Target: bacteriocin immunity protein from Companilactobacillus (the sequence may be one domain of it): MKYNKETADKILKLTNECLDDPEISSDEKLNSLLGELNQKVKYQKRFKNSTGLRKQVGKYVRKHGFQMPQKLSDLLEALSEANANSGSKRNWLSGFQN
Starting binder, an antibody Fv (HC is the heavy chain, LC the light chain, each numbered sequentially from its first residue): VH: QVQLQESGPGLVKPSETLSLTCTVSGGSILTVRYLWGWIRQPPGKGLEWIGSIDFSVLTLYNPSLKSRVTISVDTSKNQFSLKMNSMTAADTAVYYCARILAVPRENNPRQSDLAFAYWGQGTLVTVSS VL: QSALTQPPSVSGAPGQRVAISCTGSSAIIGARSSVHWYQQLPRTAPKLLIYGNSKRPSGVPDRFSGSQSGTSASLVITGLQPEDEADYFCQSFDGSRQVFVFGTGTKVTVL

The two are predicted to dock like this:
Amino acid sequence: MKYNKETADKILKLTNECLDDPEISSDEKLNSLLGELNQKVKYQKRFKNSTGLRKQVGKYVRKHGFQMPQKLSDLLEALSEANANSGSKRNWLSGFQN
Amino acid sequence: QVQLQESGPGLVKPSETLSLTCTVSGGSILTVRYLWGWIRQPPGKGLEWIGSIDFSVLTLYNPSLKSRVTISVDTSKNQFSLKMNSMTAADTAVYYCARILAVPRENNPRQSDLAFAYWGQGTLVTVSS
Amino acid sequence: QSALTQPPSVSGAPGQRVAISCTGSSAIIGARSSVHWYQQLPRTAPKLLIYGNSKRPSGVPDRFSGSQSGTSASLVITGLQPEDEADYFCQSFDGSRQVFVFGTGTKVTVL
Repeated sequence: MKYNKETADKILKLTNECLDDPEISSDEKLNSLLGELNQKVKYQKRFKNSTGLRKQVGKYVRKHGFQMPQKLSDLLEALSEANANSGSKRNWLSGFQN
Repeated sequence: QVQLQESGPGLVKPSETLSLTCTVSGGSILTVRYLWGWIRQPPGKGLEWIGSIDFSVLTLYNPSLKSRVTISVDTSKNQFSLKMNSMTAADTAVYYCARILAVPRENNPRQSDLAFAYWGQGTLVTVSS
Repeated sequence: QSALTQPPSVSGAPGQRVAISCTGSSAIIGARSSVHWYQQLPRTAPKLLIYGNSKRPSGVPDRFSGSQSGTSASLVITGLQPEDEADYFCQSFDGSRQVFVFGTGTKVTVL
């Protein structure tokens, strides 16, 4: 299911704030996933790899003193809410238990 | 007001696997910024960290226990769980689950302090024939 | 091996001051990590008492204070009260090894 306009706009705003942050965007894997998120939401109004993004944010946080940037926190919460409402949510937690 | 409650068997036979579950209420286990941990305490003795799992489902384990321990999450039940293989009498302890908070340090705000802020009441696990 | 060493016991009369030390390597006390303290009353779960070396969570009386210097941390209880009779544990996180370390524990006895 596609995100509605309000949801997509919120996610795009938060994603671009993360991409514009030099500390966050200097992580190549995280920057690549954020770029993918931007393109998928902008042109397709959906993003299916929340599991991959959340995992990469976790790796970033561990590498940076267990410091969670507010921008990344806000983005992950917005995606969690959006995916729960849209029915496009992957069963991403079952994948972690494999 | 987050609450944590341990559940599982109070008696385990030697060589068998312990399986404990921590049920979290008053908040989601997927809330960012939190880690969730298991700690044990043999009767009359000190505290030993077993392992933790975070919002991204990444784990950390005590190296001394790592070969026997698996921590997992069930988001549909808002629970995280501990499995510990090959139990012996030395594993008799009260087992606690806890929420770990990451708090920015004042002297170095790019680093966080990791503290066990909320604890379950604990469950005694006895390993005996 | 990461270790935090505490005295096994300390005692004081009501109203007195007691201090509990927590000593470790420079990898786990000092610029790389803070020390946190827990109070464990008899037959109860531990409770966070002090975090970030010296900060008190809401509801913790100001007669509990913490400090850190060099590779040692200290928990001080002033105005000692009978209800302070408990076990006290320090804790830190070794960031390079990514392990949590609890201190050996100190029993406080109120005379």
Everything below, structures and outcomes alike, is computed rather than measured: plausible model predictions that no experiment has confirmed.

Start with HC R33V + HC F55V + LC Q98Y, judged against the starting design, which is the first incumbent. This candidate scores far below it. R33 in CDR-H1 hydrogen-bonds through its side chain to the backbone of the target's M68 and to Q70, and V33 keeps no steady contact. F55 in CDR-H2 lies across the target's R54, V57, G58 and M68, while V55 only grazes R54. LC Y98 in CDR-L3 does gain packing on the target's R62 and F66. The likeliest reading is that valine is too small to fill the phenylalanine's place, but three replacements arrive together, so the blame can't be divided. The incumbent stays.

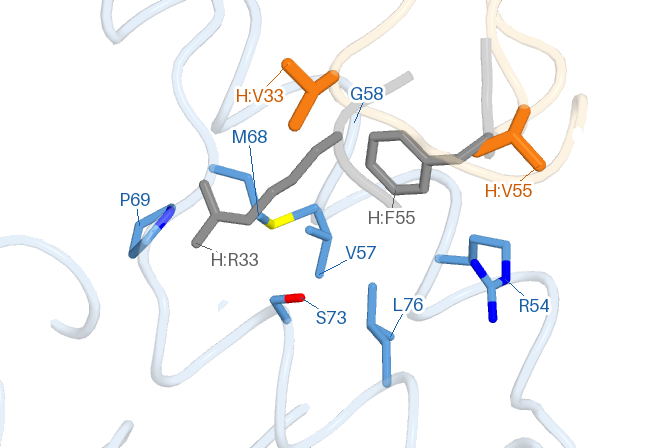
Close-up of HC R33V and HC F55V, old side chains gray, new ones orange, and target residues including R54, V57, G58 and M68 in blue. These views use one predicted model apiece and draw its polar contacts as dashes; some don't hold up in repeat predictions, and the text doesn't count them.

The next candidate is HC T59E + HC R110V. It scores level with the incumbent. T59, in CDR-H2, hydrogen-bonds to the target's R62 through its own backbone, and E59 does the same. R110, in CDR-H3, forms a salt bridge with the target's E23, which V110 can't make; it only brushes H64, G65 and Q67. Nearby, HC Q111 picks up a side-chain hydrogen bond to the backbone of the target's G65. The even result suggests that the salt bridge contributes little net benefit, perhaps because pairing the charges means stripping water from both. The incumbent stays.

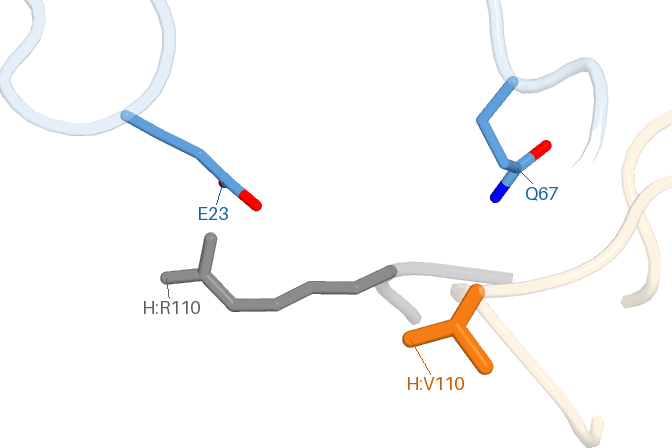
Close-up of HC R110V with the target's E23 and Q67.

Now HC V32I + HC L114V, which is predicted to weaken binding by a large margin. V32 in CDR-H1 packs on the target's M68, S73 and L76; I32 keeps only M68. L114 in CDR-H3 sits on the target's F66, and V114 still does. Elsewhere, HC D54 loses its salt bridge with the target's R62, and HC L58 loses a backbone hydrogen bond to the same arginine. Both replacements are conservative in polarity, so the problem is more likely one of size and fit than of chemistry. Neither is isolated, and the incumbent stays.

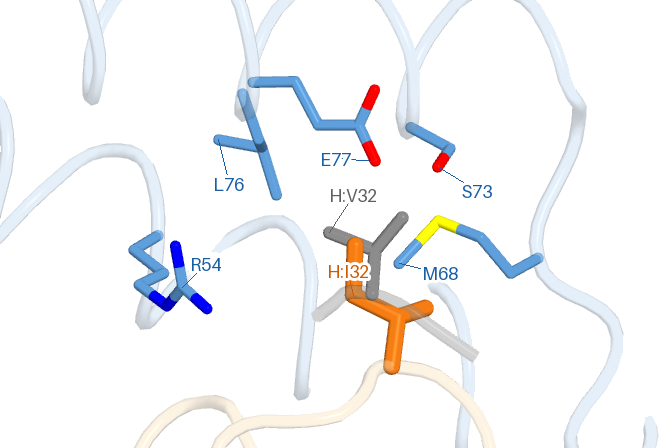
Close-up of HC V32I with the target's R54, M68, S73, L76 and E77.

HC T59E + HC P104Y comes next. Its predicted affinity falls, though not drastically. E59 again keeps the backbone hydrogen bond to the target's R62. P104, in CDR-H3, lies only lightly against the target's Q67, whereas Y104 packs on M68. HC L60 and LC Q98 gain contact with the target's F66, but HC S112 loses its own. T59E breaks even in its other pairing, so suspicion leans towards the bulky tyrosine crowding the loop, without proof. The incumbent is unchanged.

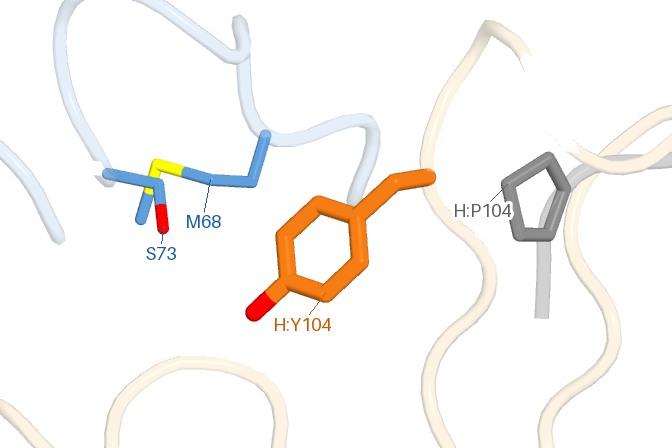
Close-up of HC P104Y with the target's M68 and S73, the old binder laid onto the new pose.

Another candidate pairs HC L58I + HC P104H, and it is predicted to destabilize the complex severely. L58, in CDR-H2, packs among the target's K55, G58, K59 and R62 and adds a backbone hydrogen bond to R62. The model can't place either new side chain reliably, so there are no new contacts to compare. Isoleucine is as greasy as leucine but branches closer to the backbone, so a shape mismatch is possible. Histidine at 104 could equally be responsible. The incumbent stays.

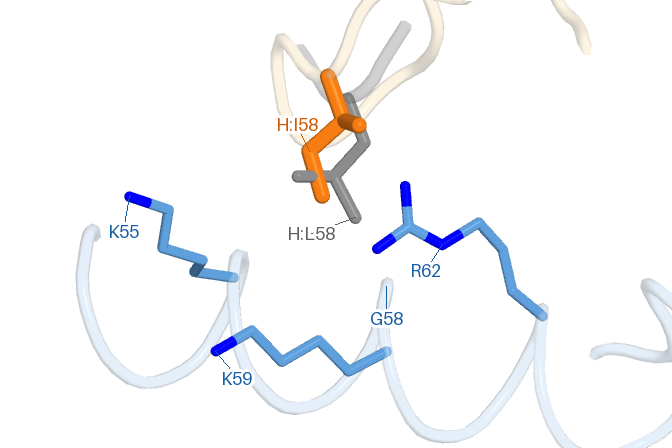
Close-up of HC L58I with the target's K55, G58, K59 and R62.

Consider HC F55L + HC L58W, two replacements in CDR-H2. This one scores far below the incumbent. In the incumbent, F55 covers the target's R54, V57, G58 and M68, and L58 sits beside K55, G58, K59 and R62. With both changed, the model doesn't settle on a dependable arrangement. One plausible cause is size: leucine is smaller than the phenylalanine it replaces, and tryptophan is much larger than the leucine. The pair can't be separated here, and neither change is kept.

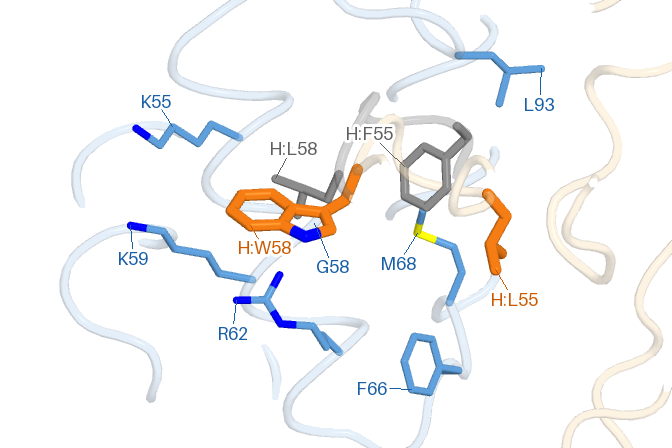
Close-up of HC F55L and HC L58W with target residues including K55, G58, K59, R62 and M68.

HC T59Y + LC F93Y is the next candidate, and it is expected to reduce affinity greatly. T59's backbone hydrogen bond to the target's R62 disappears. Y59 instead packs on the target's F96 and hydrogen-bonds to that residue's backbone through its side chain. In CDR-L3, LC F93 rests on the target's F66, and Y93 still does. The contacts look like a fair trade, so they don't account for the size of the drop; a hydroxyl added at a greasy contact may cost something at LC 93. The incumbent holds.

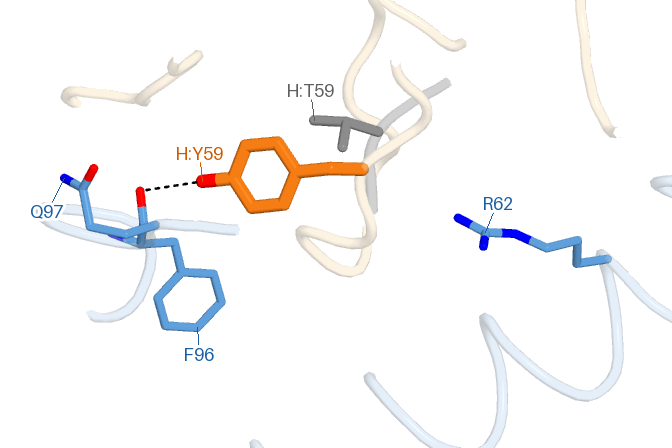
Close-up of HC T59Y with the target's R62, F96 and Q97.

Then there is HC R33L + HC L114G + LC F93L. It scores far below the incumbent. R33 brings its hydrogen bonds to the target's M68 backbone and Q70, while L114 and LC F93 both pack on the target's F66. No trustworthy pose emerges for the changed residues. Glycine has no side chain to offer F66, and leucine has no aromatic ring, so weaker cover over that phenylalanine is a reasonable suspicion. The share owed to R33L is unknown. None of the three is carried forward.

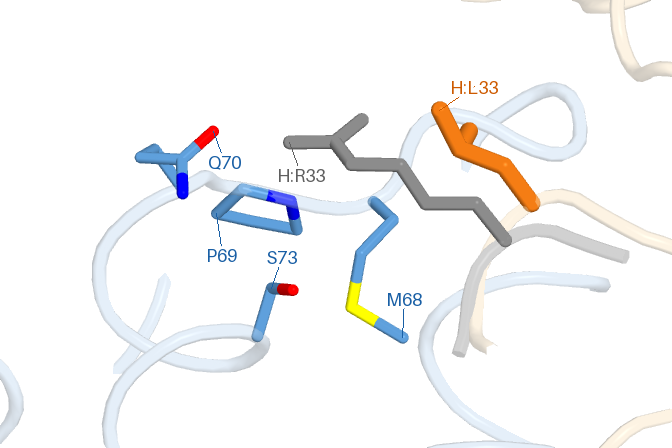
Close-up of HC R33L with the target's M68, P69, Q70 and S73, the variant laid onto the earlier design's pose.

HC S56I + HC L58H + LC F93L gives another triple replacement, and it is predicted to weaken binding strongly. S56 in CDR-H2 packs on the target's R54, L58 nestles by K55, G58, K59 and R62, and LC F93 covers F66. Once more the new side chains have no well-defined positions. Histidine is more polar than leucine and can carry a positive charge, a poor prospect beside two lysines and an arginine. That is only one of three possible culprits, and the incumbent remains.

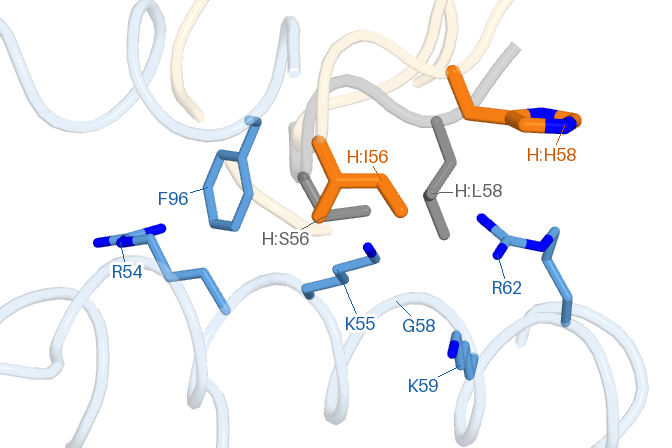
Close-up of HC S56I and HC L58H with target residues including R54, K55, G58, K59 and R62.

Next up is HC L58V + HC A102E. Its predicted affinity falls steeply. L58 has the contacts already described, and A102, in CDR-H3, grazes the target's F66. Neither replacement can be positioned with confidence. Valine is shorter than leucine and would probably reach less of the target's surface, while glutamate puts a charge near an aromatic ring. Either could hurt, and the candidate doesn't say which does. The incumbent stays.

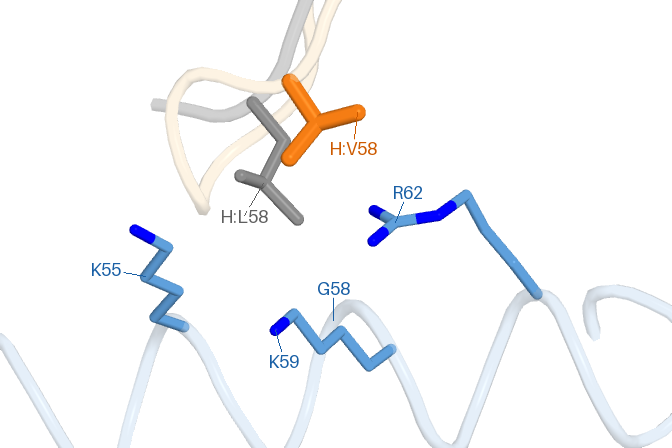
Close-up of HC L58V with the target's K55, G58, K59 and R62.

HC L30V + HC S56N + LC Q98Y follows, scoring plainly below the incumbent. L30, in CDR-H1, makes a backbone hydrogen bond to the target's R54 and packs on L93. V30 loses that bond and only skims L93. N56 keeps R54 and adds G58, and LC Y98 packs on R62 and F66, but HC F55 gives up its contact with V57. The gains at 56 and 98 evidently don't compensate for the losses. The shorter side chain at 30 is a natural suspect, though not an isolated one. Nothing is adopted.

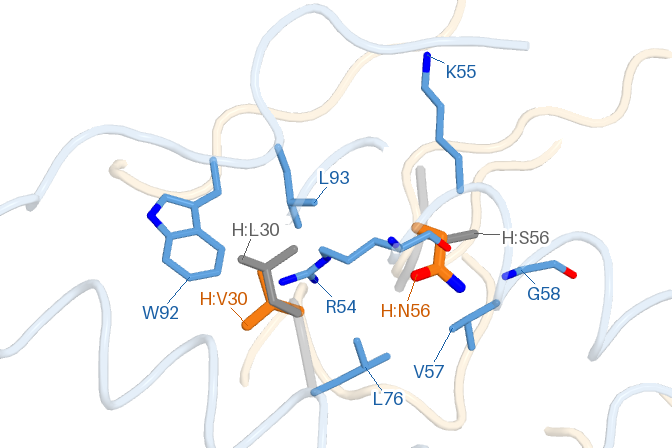
Close-up of HC L30V and HC S56N with target residues including R54, G58, W92 and L93.

Here is HC F55L + HC L58V, which is predicted to destabilize the complex by a wide margin. Both positions belong to CDR-H2: F55 lies over the target's R54, V57, G58 and M68, and L58 over K55, G58, K59 and R62. The model offers no reliable placement for either new residue. Both replacements shrink a nonpolar side chain, so lost contact area is the simplest inference. The incumbent is still the starting design.

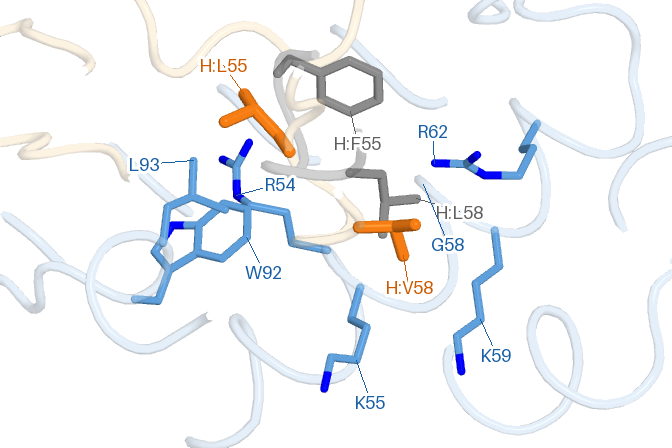
Close-up of HC F55L and HC L58V with target residues including R54, K55, G58, K59 and R62.

Turn to HC T31S + HC R33N in CDR-H1. This candidate scores above the incumbent. Residue 31 has no steady target contact as threonine or as serine. R33 gives up its hydrogen bonds to the target's M68 backbone and to Q70, and N33 merely touches M68. Contacts alone would point the other way. Perhaps arginine pays more to shed its water than its bonds return, but that is a guess. Both replacements are carried forward, and this design becomes the incumbent.

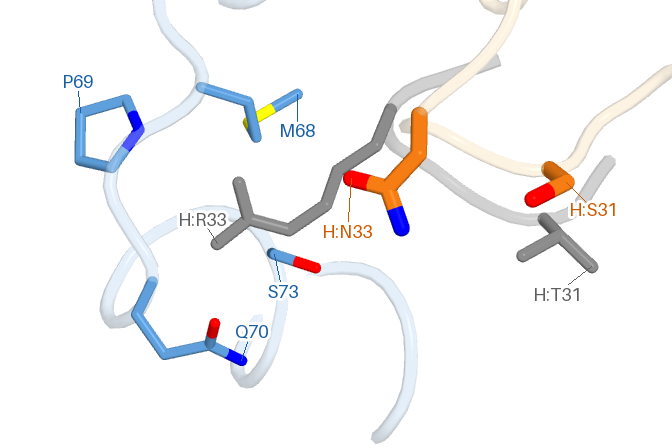
Close-up of HC T31S and HC R33N with the target's M68, P69, Q70 and S73.

On that new base comes HC I29V + HC N33G. It is predicted to strengthen binding. Residue 29 touches nothing steadily before or after, and residue 33 stays only lightly against the target's M68. The visible change is next door, where HC V32 now also packs on the target's E77. Glycine removes a polar side chain that was making little contact, and may let the loop settle closer. I29V could also contribute. Both are kept, and the incumbent now carries V29, S31 and G33.

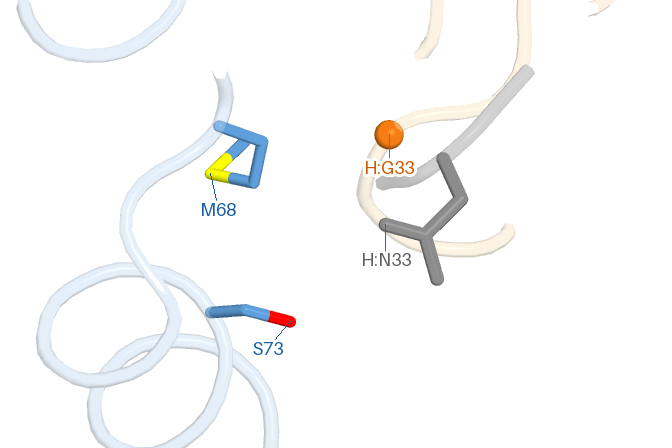
Close-up of HC N33G with the target's M68 and S73.

HC L30W + HC R110S is tried on this design, and it is expected to reduce affinity. L30 has its backbone hydrogen bond to the target's R54 and, in this incumbent, packs on F96. W30 keeps the bond and moves its packing to R54 and W92. S110 loses the salt bridge with the target's E23, and HC S112 loses its hydrogen bond to Q67. Tryptophan makes plenty of contact, so its bulk may be straining the loop, but the two replacements can't be told apart. The incumbent stays.

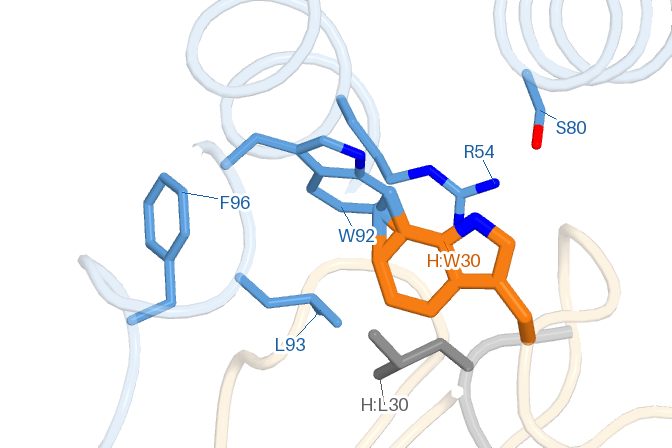
Close-up of HC L30W with the target's R54, S80, W92, L93 and F96.

The next candidate, HC L58K + HC A102R, scores far below the incumbent. K58 packs only on the target's R62, giving up K55, G58 and K59. R102 gains packing on M68, and HC S56 gains a hydrogen bond to R62, but HC L35 loses F66, and HC T59 and L60 lose their contacts with R62. A lysine set among the target's K55, K59 and R62 puts like charges together, so repulsion is a sound inference, with A102R a possible accomplice. Neither replacement is retained.

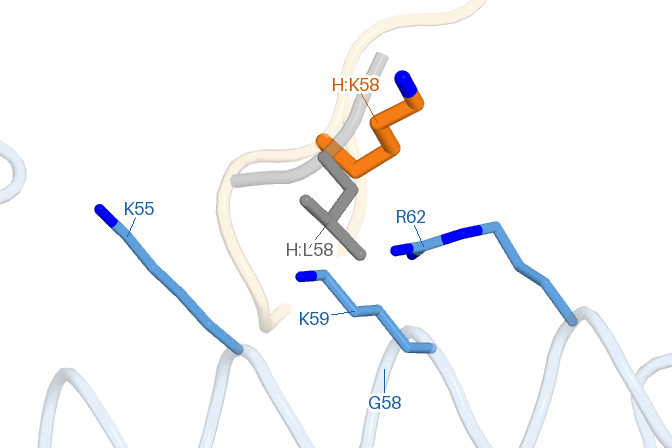
Close-up of HC L58K with the target's K55, G58, K59 and R62.

HC Y34S + HC Q111R + LC G95F scores above the incumbent. HC 34 has no steady target contact in either form. Q111 loses a backbone hydrogen bond to the target's Q67, and R111 only brushes G65 and Q67. The salt bridge from HC R110 to E23 goes too. Against those losses, LC F95, in CDR-L3, packs on the target's G65 and F66, where glycine had no side chain to offer. An aromatic ring against F66 is the most visible gain, though the three replacements aren't tested apart. All three are adopted, making a new incumbent.

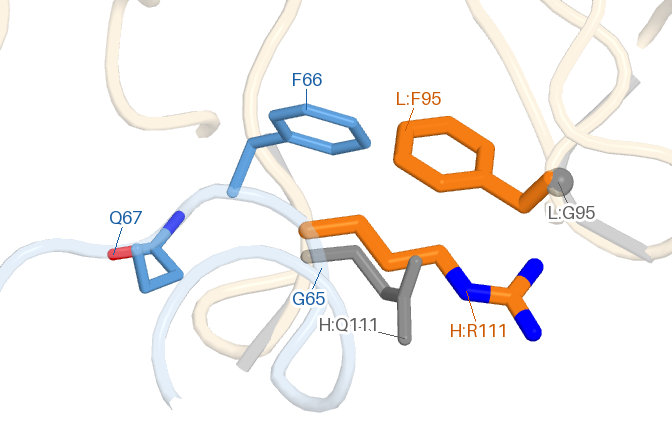
Close-up of HC Q111R and LC G95F with the target's G65, F66 and Q67.

HC L30I + HC R110A is set against that design and comes out level with it. I30 keeps the backbone hydrogen bond to the target's R54. A110 has the same faint contact with H64, G65 and Q67 that R110 has once its salt bridge is gone. With the contacts this similar, an even score is unsurprising. Neither replacement is adopted.

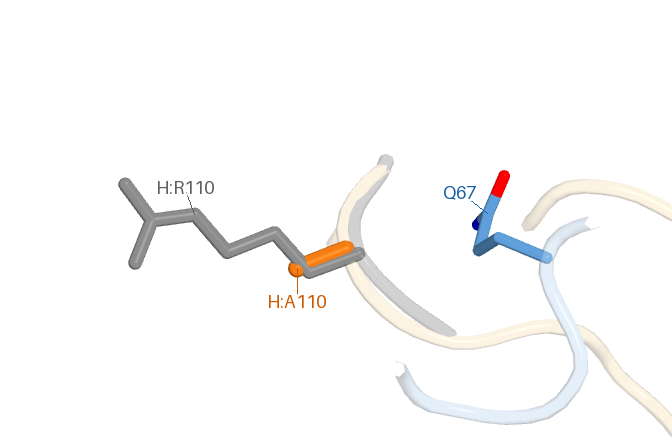
Close-up of HC R110A with the target's Q67.

The overall best is therefore the candidate that brings in HC Y34S + HC Q111R + LC G95F, on top of HC I29V, T31S and R33G. It scores far above the starting design, and its predicted interface is well defined.

Best design: VH: QVQLQESGPGLVKPSETLSLTCTVSGGSVLSVGSLWGWIRQPPGKGLEWIGSIDFSVLTLYNPSLKSRVTISVDTSKNQFSLKMNSMTAADTAVYYCARILAVPRENNPRRSDLAFAYWGQGTLVTVSS VL: QSALTQPPSVSGAPGQRVAISCTGSSAIIGARSSVHWYQQLPRTAPKLLIYGNSKRPSGVPDRFSGSQSGTSASLVITGLQPEDEADYFCQSFDFSRQVFVFGTGTKVTVL

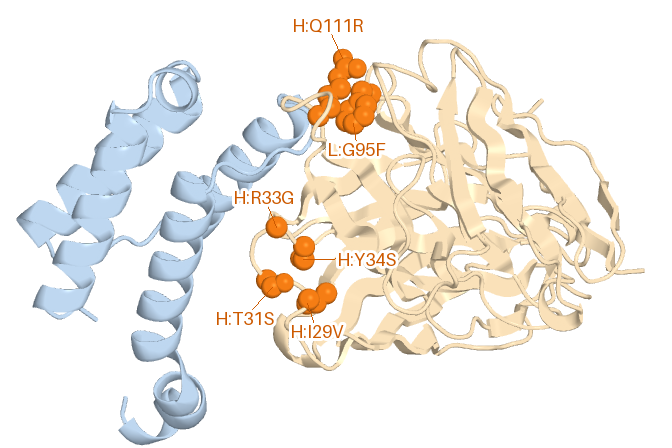
The whole final complex, target pale blue and binder pale orange, with side chains that differ from the start shown as orange spheres.

So what does this target want from a binder? The predictions favor a mostly nonpolar surface with two centers. One is the target's F66, covered by HC L35, L114 and S112 with LC F93 and F95. Keep aromatics at LC 93 and 95 and leucine at HC 114: the candidates that alter LC 93 or HC 114 all fall far, though always with company.

The other is the helical stretch from R54 to R62. HC F55 and L58 do most of the covering there, and they look like the positions to leave alone. Valine and leucine at 55, and isoleucine, valine, tryptophan, histidine and lysine at 58, all sit in candidates that score far lower. None is tested alone, but the pattern is consistent. Avoid positive charge at 58 in particular, since the target already supplies K55, K59 and R62.

In CDR-H1, HC 30 favors a mid-sized nonpolar residue that keeps its backbone bond to R54: leucine and isoleucine look equivalent, while the candidates with valine or tryptophan do worse. HC V32 fits against S73, L76 and E77, and isoleucine there appears in a poor pairing. At HC 33 small residues look best, with asparagine and then glycine in the improving candidates; valine and leucine appear only in poor ones, alongside other risky changes.

HC T59 tolerates glutamate in one pairing, which fits a contact made by its backbone, but tyrosine comes with a large loss. Finally, don't lean on the salt bridge from HC R110 to E23: candidates without it can break even or improve. The predictions favor snug nonpolar cover over extra charged or hydrogen-bonding contacts.